# Editing a minibinder against a bacteriophage protein

The target, a bacteriophage protein: MSNESTVRGYLTPVGDSPQYDEALEREISRWIRGVSGLQAKRVFPRWTDPQADIPNNGITWCAFGITTVPLPGFPANVQVGEDTSEQWAWESVTVICCFYGPQGAAMATAFRAGLFVEQNNTELNRVGLSIGDVGTIYNLPELINNQWVRRYDITITLTRKTTRTYNIKSIVDGNVTINTGD

The starting 66-residue minibinder: SDDDFADMDDETSRAFLQQILEFLKRHGGGGYSRRQLRLIRRQAERFAAQGEEWAEELLRLLEELL

Computed backbone of the complex, before any changes:
Amino acid sequence: MSNESTVRGYLTPVGDSPQYDEALEREISRWIRGVSGLQAKRVFPRWTDPQADIPNNGITWCAFGITTVPLPGFPANVQVGEDTSEQWAWESVTVICCFYGPQGAAMATAFRAGLFVEQNNTELNRVGLSIGDVGTIYNLPELINNQWVRRYDITITLTRKTTRTYNIKSIVDGNVTINTGD
Amino acid sequence: SDDDFADMDDETSRAFLQQILEFLKRHGGGGYSRRQLRLIRRQAERFAAQGEEWAEELLRLLEELL
């Protein structure tokens, strides 16, 4: 089966794919831990069924949720070699961070402040993510084990470029530029 | 502190449910899982049965979200 532009048929991407699901969750967890200072066991994805066991009520912790959507506009197709083309598209990655525990408000505020530290943004950029919007912190009640628990929510909108590679041969010199010599 | 351990009495529940109502009106249900929205609905039903109009409004909003 072909999967290249010189043969009839559909093309599928080759090589590495953009990260989704668990892989993206790991990168987002790493970012939240690094900026907030929370340990790994205190940062985990929310929206599980059944609900994960919550930490001890004396502990400050964070649960996060991720939503990805394509941004408006057409993807760009860029020839990067004689035999390959890259498709570039932009996505929004929205992260809802919920901070719980006795220092939840302080931690949410500190996390938000850390988003404006240049070195933190440089580290985030290394994984292809950029901050687009930083939301307001909201104090929201939640029912956990038949008890009202205070939580402090902040929503961050990130953007990223996704890249997909296809085996597409370039058309060498579709229009020839005439050289007069040398 | 004692404020981090929410009281489950009716006055406390009214305060939190009304806070949730205002949040959902402004931002939708994205901050709550479907399981959480169902638990909130169950609590709101108690107060709607007592004729409390804010609870009836909350139930109408939850029906659209669930």

The site centered on the target's strands from Y138 to R151. The binder's first helix lay against target Y138, L140, P141 and W148, the following loop hydrogen-bonded to target P141 and R151, and the second helix met target E142 and L143. Nothing was measured: every structure and outcome here was computed by a predictive model.

Each mutant was built on the best design so far, called the working design. Edits always name binder residues.

## The N-terminal loop and the two helices

D4M/D7M replaced two loop aspartates that had no lasting contact with the target. This mutant was predicted to bind far less tightly than the starting design. It could not be placed reliably, so contacts offered no explanation, though trading charges for greasy side chains may suit this loop poorly.

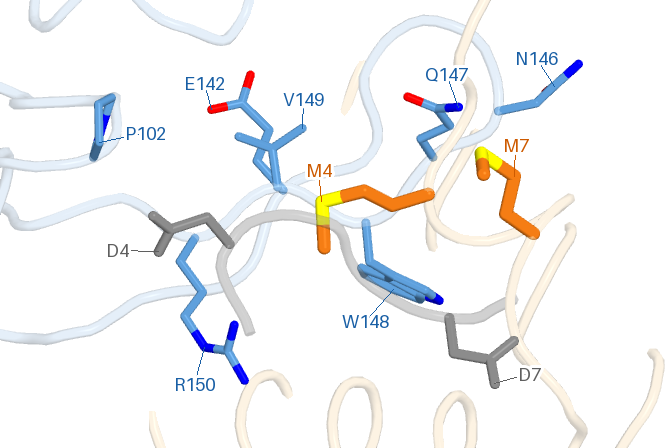
D4M/D7M overlaid on the earlier pose near target N146 and W148, with old side chains gray, new ones orange and target residues blue. These views use one predicted model apiece and draw its polar contacts as dashes; the text counts only contacts that most of the models share.

F16I/G31Q changed a first-helix ring resting on target P141 and W148, and a loop glycine whose backbone hydrogen-bonded to target R151. Modelled binding was about as strong as before, and neither edit was kept. Those contacts all survived, and Q31 also reached target L140, suggesting that both positions had some latitude.

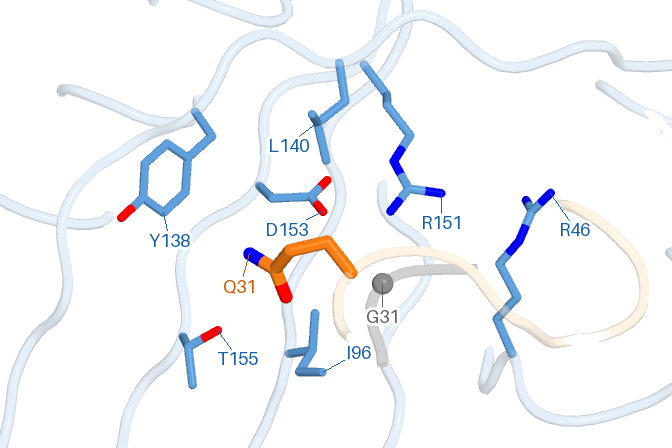
G31Q beside target L140 and R151.

D4I/L39M altered the loop aspartate again, along with a second-helix leucine that grazed target L143. The computed interface was much worse, with no dependable placement. A hydrophobic residue at position 4 was again a suspect, although it was not tested alone.

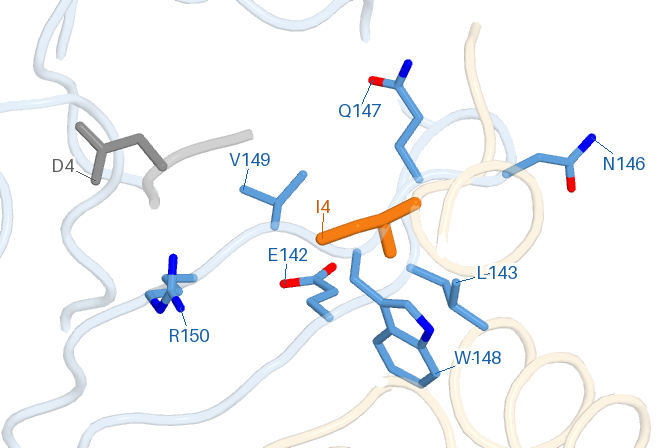
D4I overlaid on the earlier pose near target N146 and Q147.

T12E/Q43V edited one residue in each helix, where T12 brushed target W148 and Q43 brushed target L143. Versus the starting design, this mutant was predicted to be the stronger binder, and it became the working design. E12 settled against target W148, V43 lightly touched L143 and W148, and binder D4 gained a backbone hydrogen bond to target N146. A snugger fit around the tryptophan may have helped, but neither edit could be credited separately.

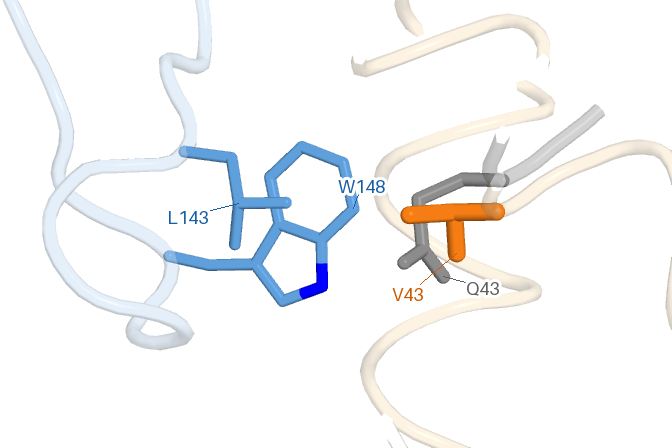
Q43V beside target L143 and W148.

## Around the target's arginines and W148

Q19E/G31P changed a first-helix glutamine that touched target P141 and hydrogen-bonded to the N139 backbone, and the glycine whose backbone now bonded to target R46 and R151. The model expected binding to fall sharply and found no convincing pose. Proline restricts the backbone and lacks an amide hydrogen, so it may have distorted the loop, though Q19E could have contributed.

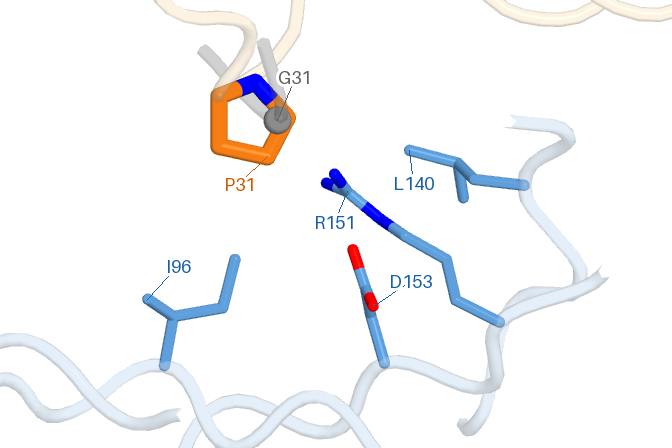
G31P overlaid on the earlier pose near target L140 and R151.

F16R/L39M replaced the ring lying against target P141, W148 and R150, and the leucine skimming target L143. The mutant roughly kept its predicted affinity and was not adopted. R16 retained target P141 and W148 but not R150, M39 pressed against target L143, and binder Q36 lost contact with target E142. Small gains and losses may have cancelled.

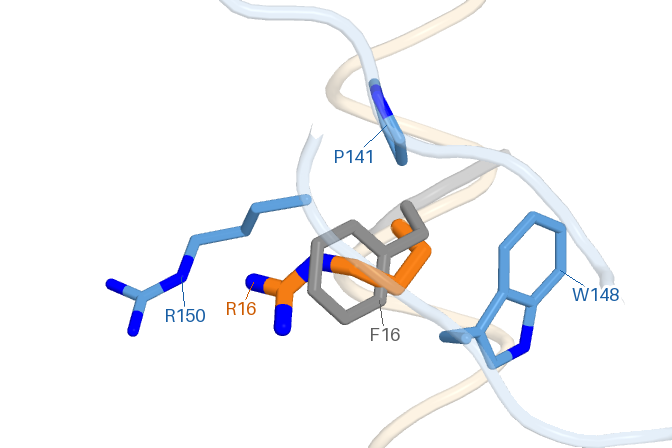
F16R beside target P141, W148 and R150.

Q36E put a charge on a second-helix residue that leaned on target E142. It was predicted to bind more tightly than the working design and was carried forward. E36 formed salt bridges with target R46 and R151, which apparently outweighed repulsion from nearby E142. Glutamate is nearly the same shape as glutamine, so charge was the likely cause.

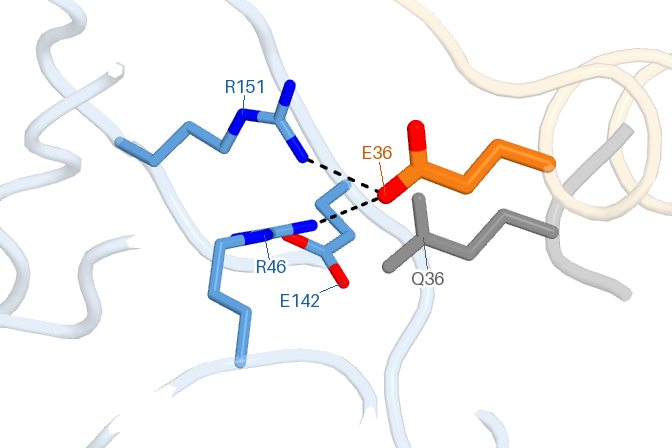
Q36E among target R46, E142 and R151.

S13T added a methyl group to a first-helix serine that nestled against target W148 and hydrogen-bonded to it. Modelled binding was far weaker, and no reliable pose emerged. Because threonine retains a hydroxyl, the likely problem was crowding by its branched side chain.

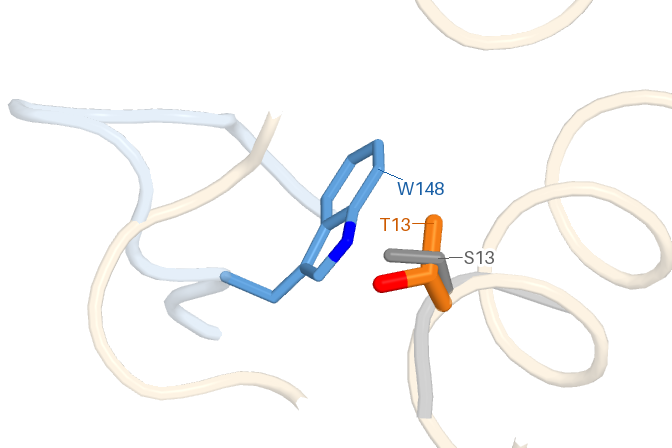
S13T overlaid on the earlier pose beside target W148.

F16D/G31H exchanged the ring contacting target P141, W148 and R150, and the glycine bonded to target R151. Compared with the working design, this mutant was the stronger predicted binder, and both edits were kept. D16 still touched target P141 and W148 and formed a salt bridge with R150. H31 retained the backbone bond, fitted against target I96, Y138 and L140, and hydrogen-bonded to D153. Binder Q19 also gained hydrogen bonds to target R150 and the N139 backbone. Charge pairing, better filling beside the loop, or both could explain the gain.

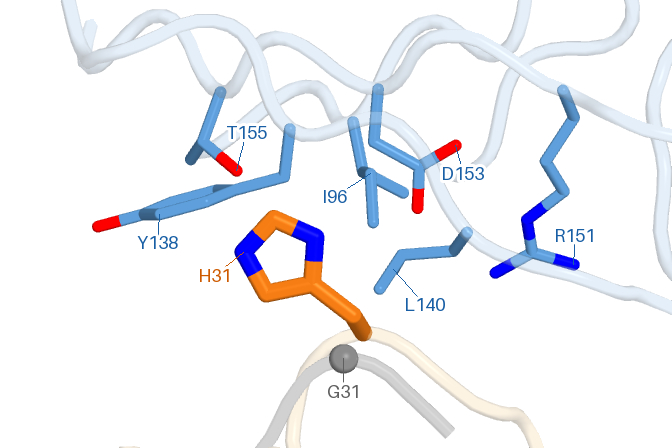
G31H among target I96, Y138, L140 and D153.

## Along target Y138 to P141 and its neighbors

Q19F removed the glutamine that made those hydrogen bonds and touched target P141. The model expected binding to hold about level, so the working design stayed. F19 lay against target L140 and P141, and this nonpolar contact may have compensated for the lost bonds.

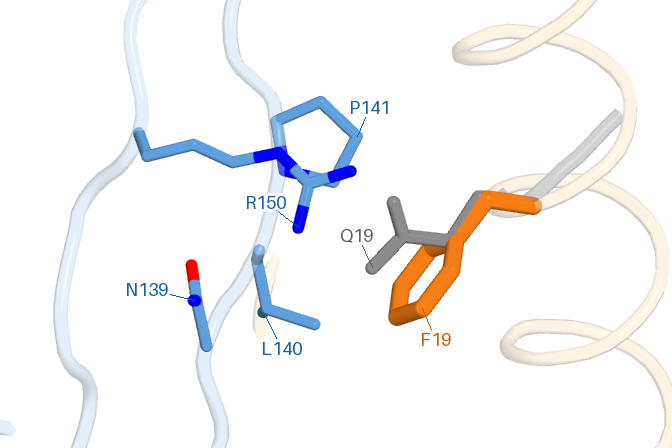
Q19F beside target N139, L140, P141 and R150.

Y32V shortened a loop tyrosine that rested on target L140 and R151 and hydrogen-bonded to the P141 backbone. The mutant lost much of its predicted affinity and could not be docked with confidence. Valine has neither tyrosine's reach nor its hydroxyl, so it probably could fill neither role.

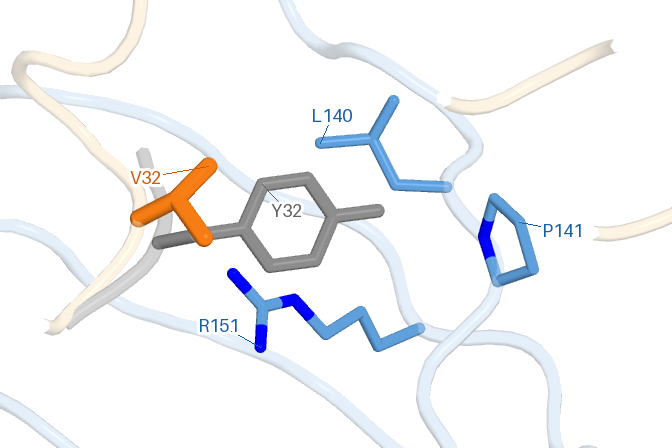
Y32V overlaid on the earlier pose near target L140, P141 and R151.

S13L put leucine in place of the serine bonded to target W148. It was predicted to bind far less tightly, with no trustworthy pose. Leucine adds bulk and removes the hydroxyl; together with S13T, this suggested little spare room beside the tryptophan.

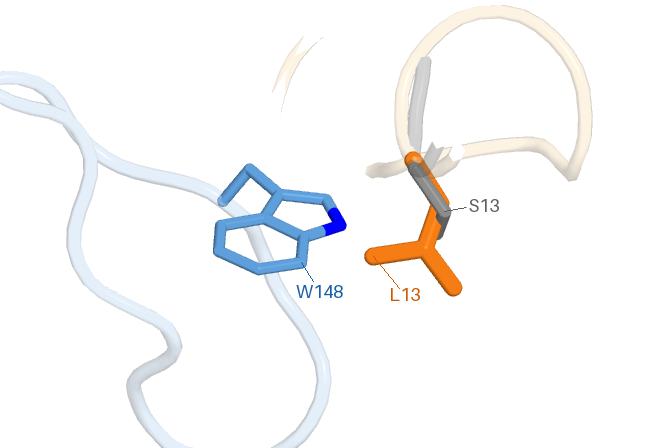
S13L overlaid on the earlier pose beside target W148.

I20V/F23L trimmed two first-helix residues, I20 against target P141 and W148, and F23 against target Y138 and L140. Modelled binding was weaker than in the working design. V20 no longer reached target W148, L23 lost target Y138, and binder H31 lost target I96. The smaller side chains probably covered this hydrophobic surface less fully, though their separate costs were unknown.

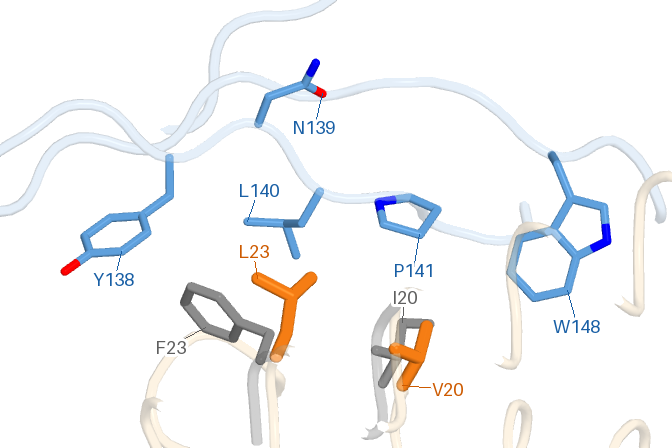
I20V/F23L facing target Y138, L140, P141 and W148.

## The connecting loop and the second helix

H31W/E36Y replaced the histidine seated among target I96, Y138, L140 and D153, and the glutamate paired with target R46 and R151. The computed interface was far poorer, and the binder's placement was uncertain. Lost salt bridges, an oversized ring at position 31, or both could have been responsible.

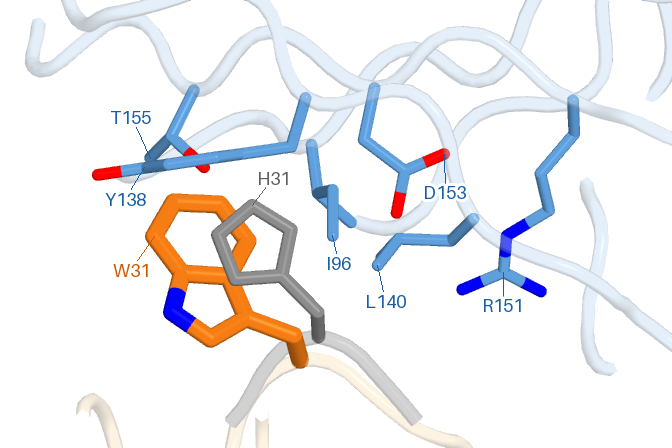
H31W overlaid on the earlier pose near target I96, Y138, L140 and D153.

S13R/Y32W enlarged the serine at target W148 and the tyrosine at target L140, P141 and R151. Against the working design, this mutant was predicted to be much the weaker binder, without a credible pose. Arginine may have crowded target W148, while W32 lacked the tyrosine hydroxyl; the effects could not be separated.

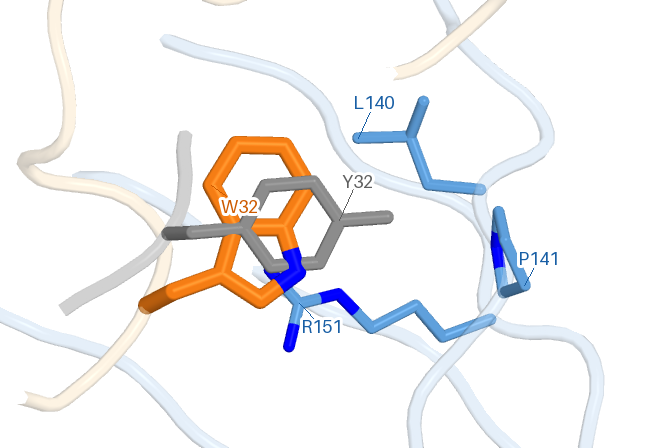
Y32W beside target L140, P141 and R151.

E36Y, now alone, removed the charge facing target R46 and R151. The model expected binding to fall steeply. Y36 touched target E142 and L143 and hydrogen-bonded to the L143 backbone, apparently a poor exchange for the salt bridges. This edit could therefore account for the H31W/E36Y result, leaving the effect of H31W unknown.

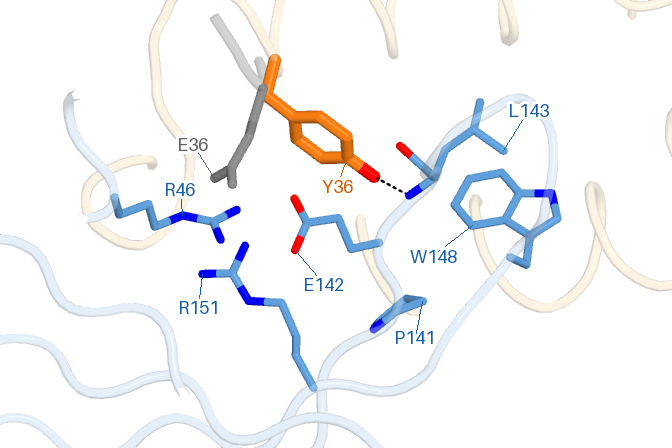
E36Y among target R46, E142, L143 and R151.

## The edges near target N146 and Q51

D4Q/R35H changed the aspartate whose backbone bonded to target N146, and a second-helix arginine that grazed target Q51. Predicted affinity was about unchanged, and the edits were left out. Q4 kept the bond, which needs no particular side chain, and H35 made no persistent contact. Position 4 might thus need polarity more than charge.

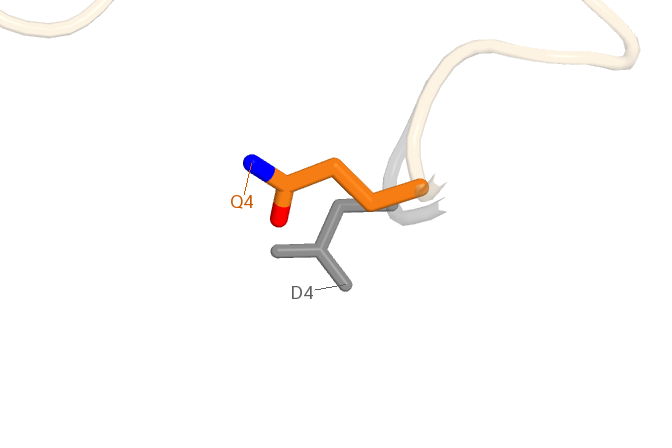
D4Q, with no target residue close enough to be drawn.

M8L/Q19M altered a loop methionine touching target L143, N146 and W148, and the glutamine contacting target N139, P141 and R150. This mutant was predicted to bind about as tightly as the working design, which stayed in place. L8 lost target W148, M19 lay against target P141 and R150 without hydrogen bonds, and binder E36 gained contact with target E142. Both positions seemed to tolerate these nonpolar replacements.

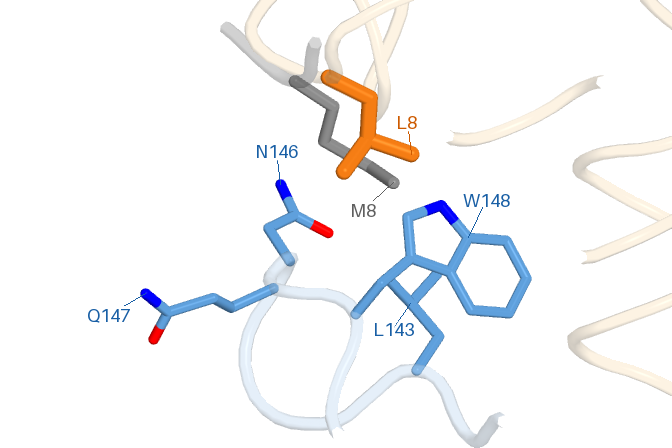
M8L beside target L143, N146 and W148.

## The whole interface

The best design carried T12E/F16D/G31H/Q36E/Q43V. It was predicted to bind far better than the start, with a confidently modelled interface.

Its sequence: SDDDFADMDDEESRADLQQILEFLKRHGGGHYSRRELRLIRRVAERFAAQGEEWAEELLRLLEELL

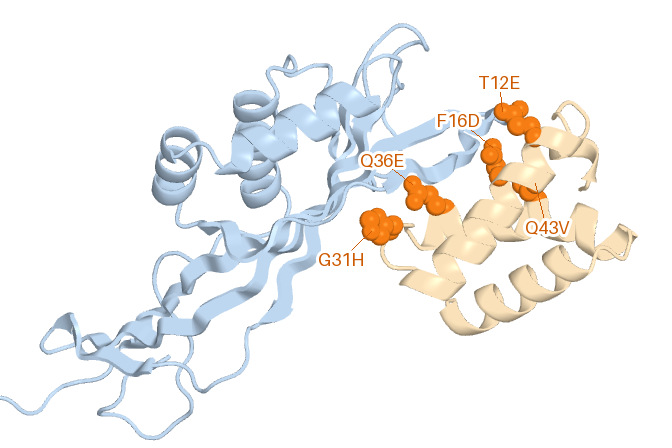
The final complex, with the target pale blue, the binder pale orange and side chains that differ from the start as orange spheres.

The predictions favored a hydrophobic center bordered by well-placed polar groups. On the binder, that meant a small serine at 13 and leucine at 17 against target W148, with full-sized I20 and F23 covering the surface around target P141 and Y138. Tyrosine at 32 linked the loop to the target's backbone, and glutamate at 36 paired with target R46 and R151. Aspartate at 16, facing target R150, and histidine at 31, reaching target D153, were favored as a pair, as were E12 and V43. Position 19 accepted glutamine, phenylalanine or methionine.

The predictions argued against enlarging S13, replacing Y32, exchanging E36 for a neutral residue, or shrinking I20 and F23 together. Proline at 31 and hydrophobic residues at 4 also looked risky, although that evidence came only from paired edits.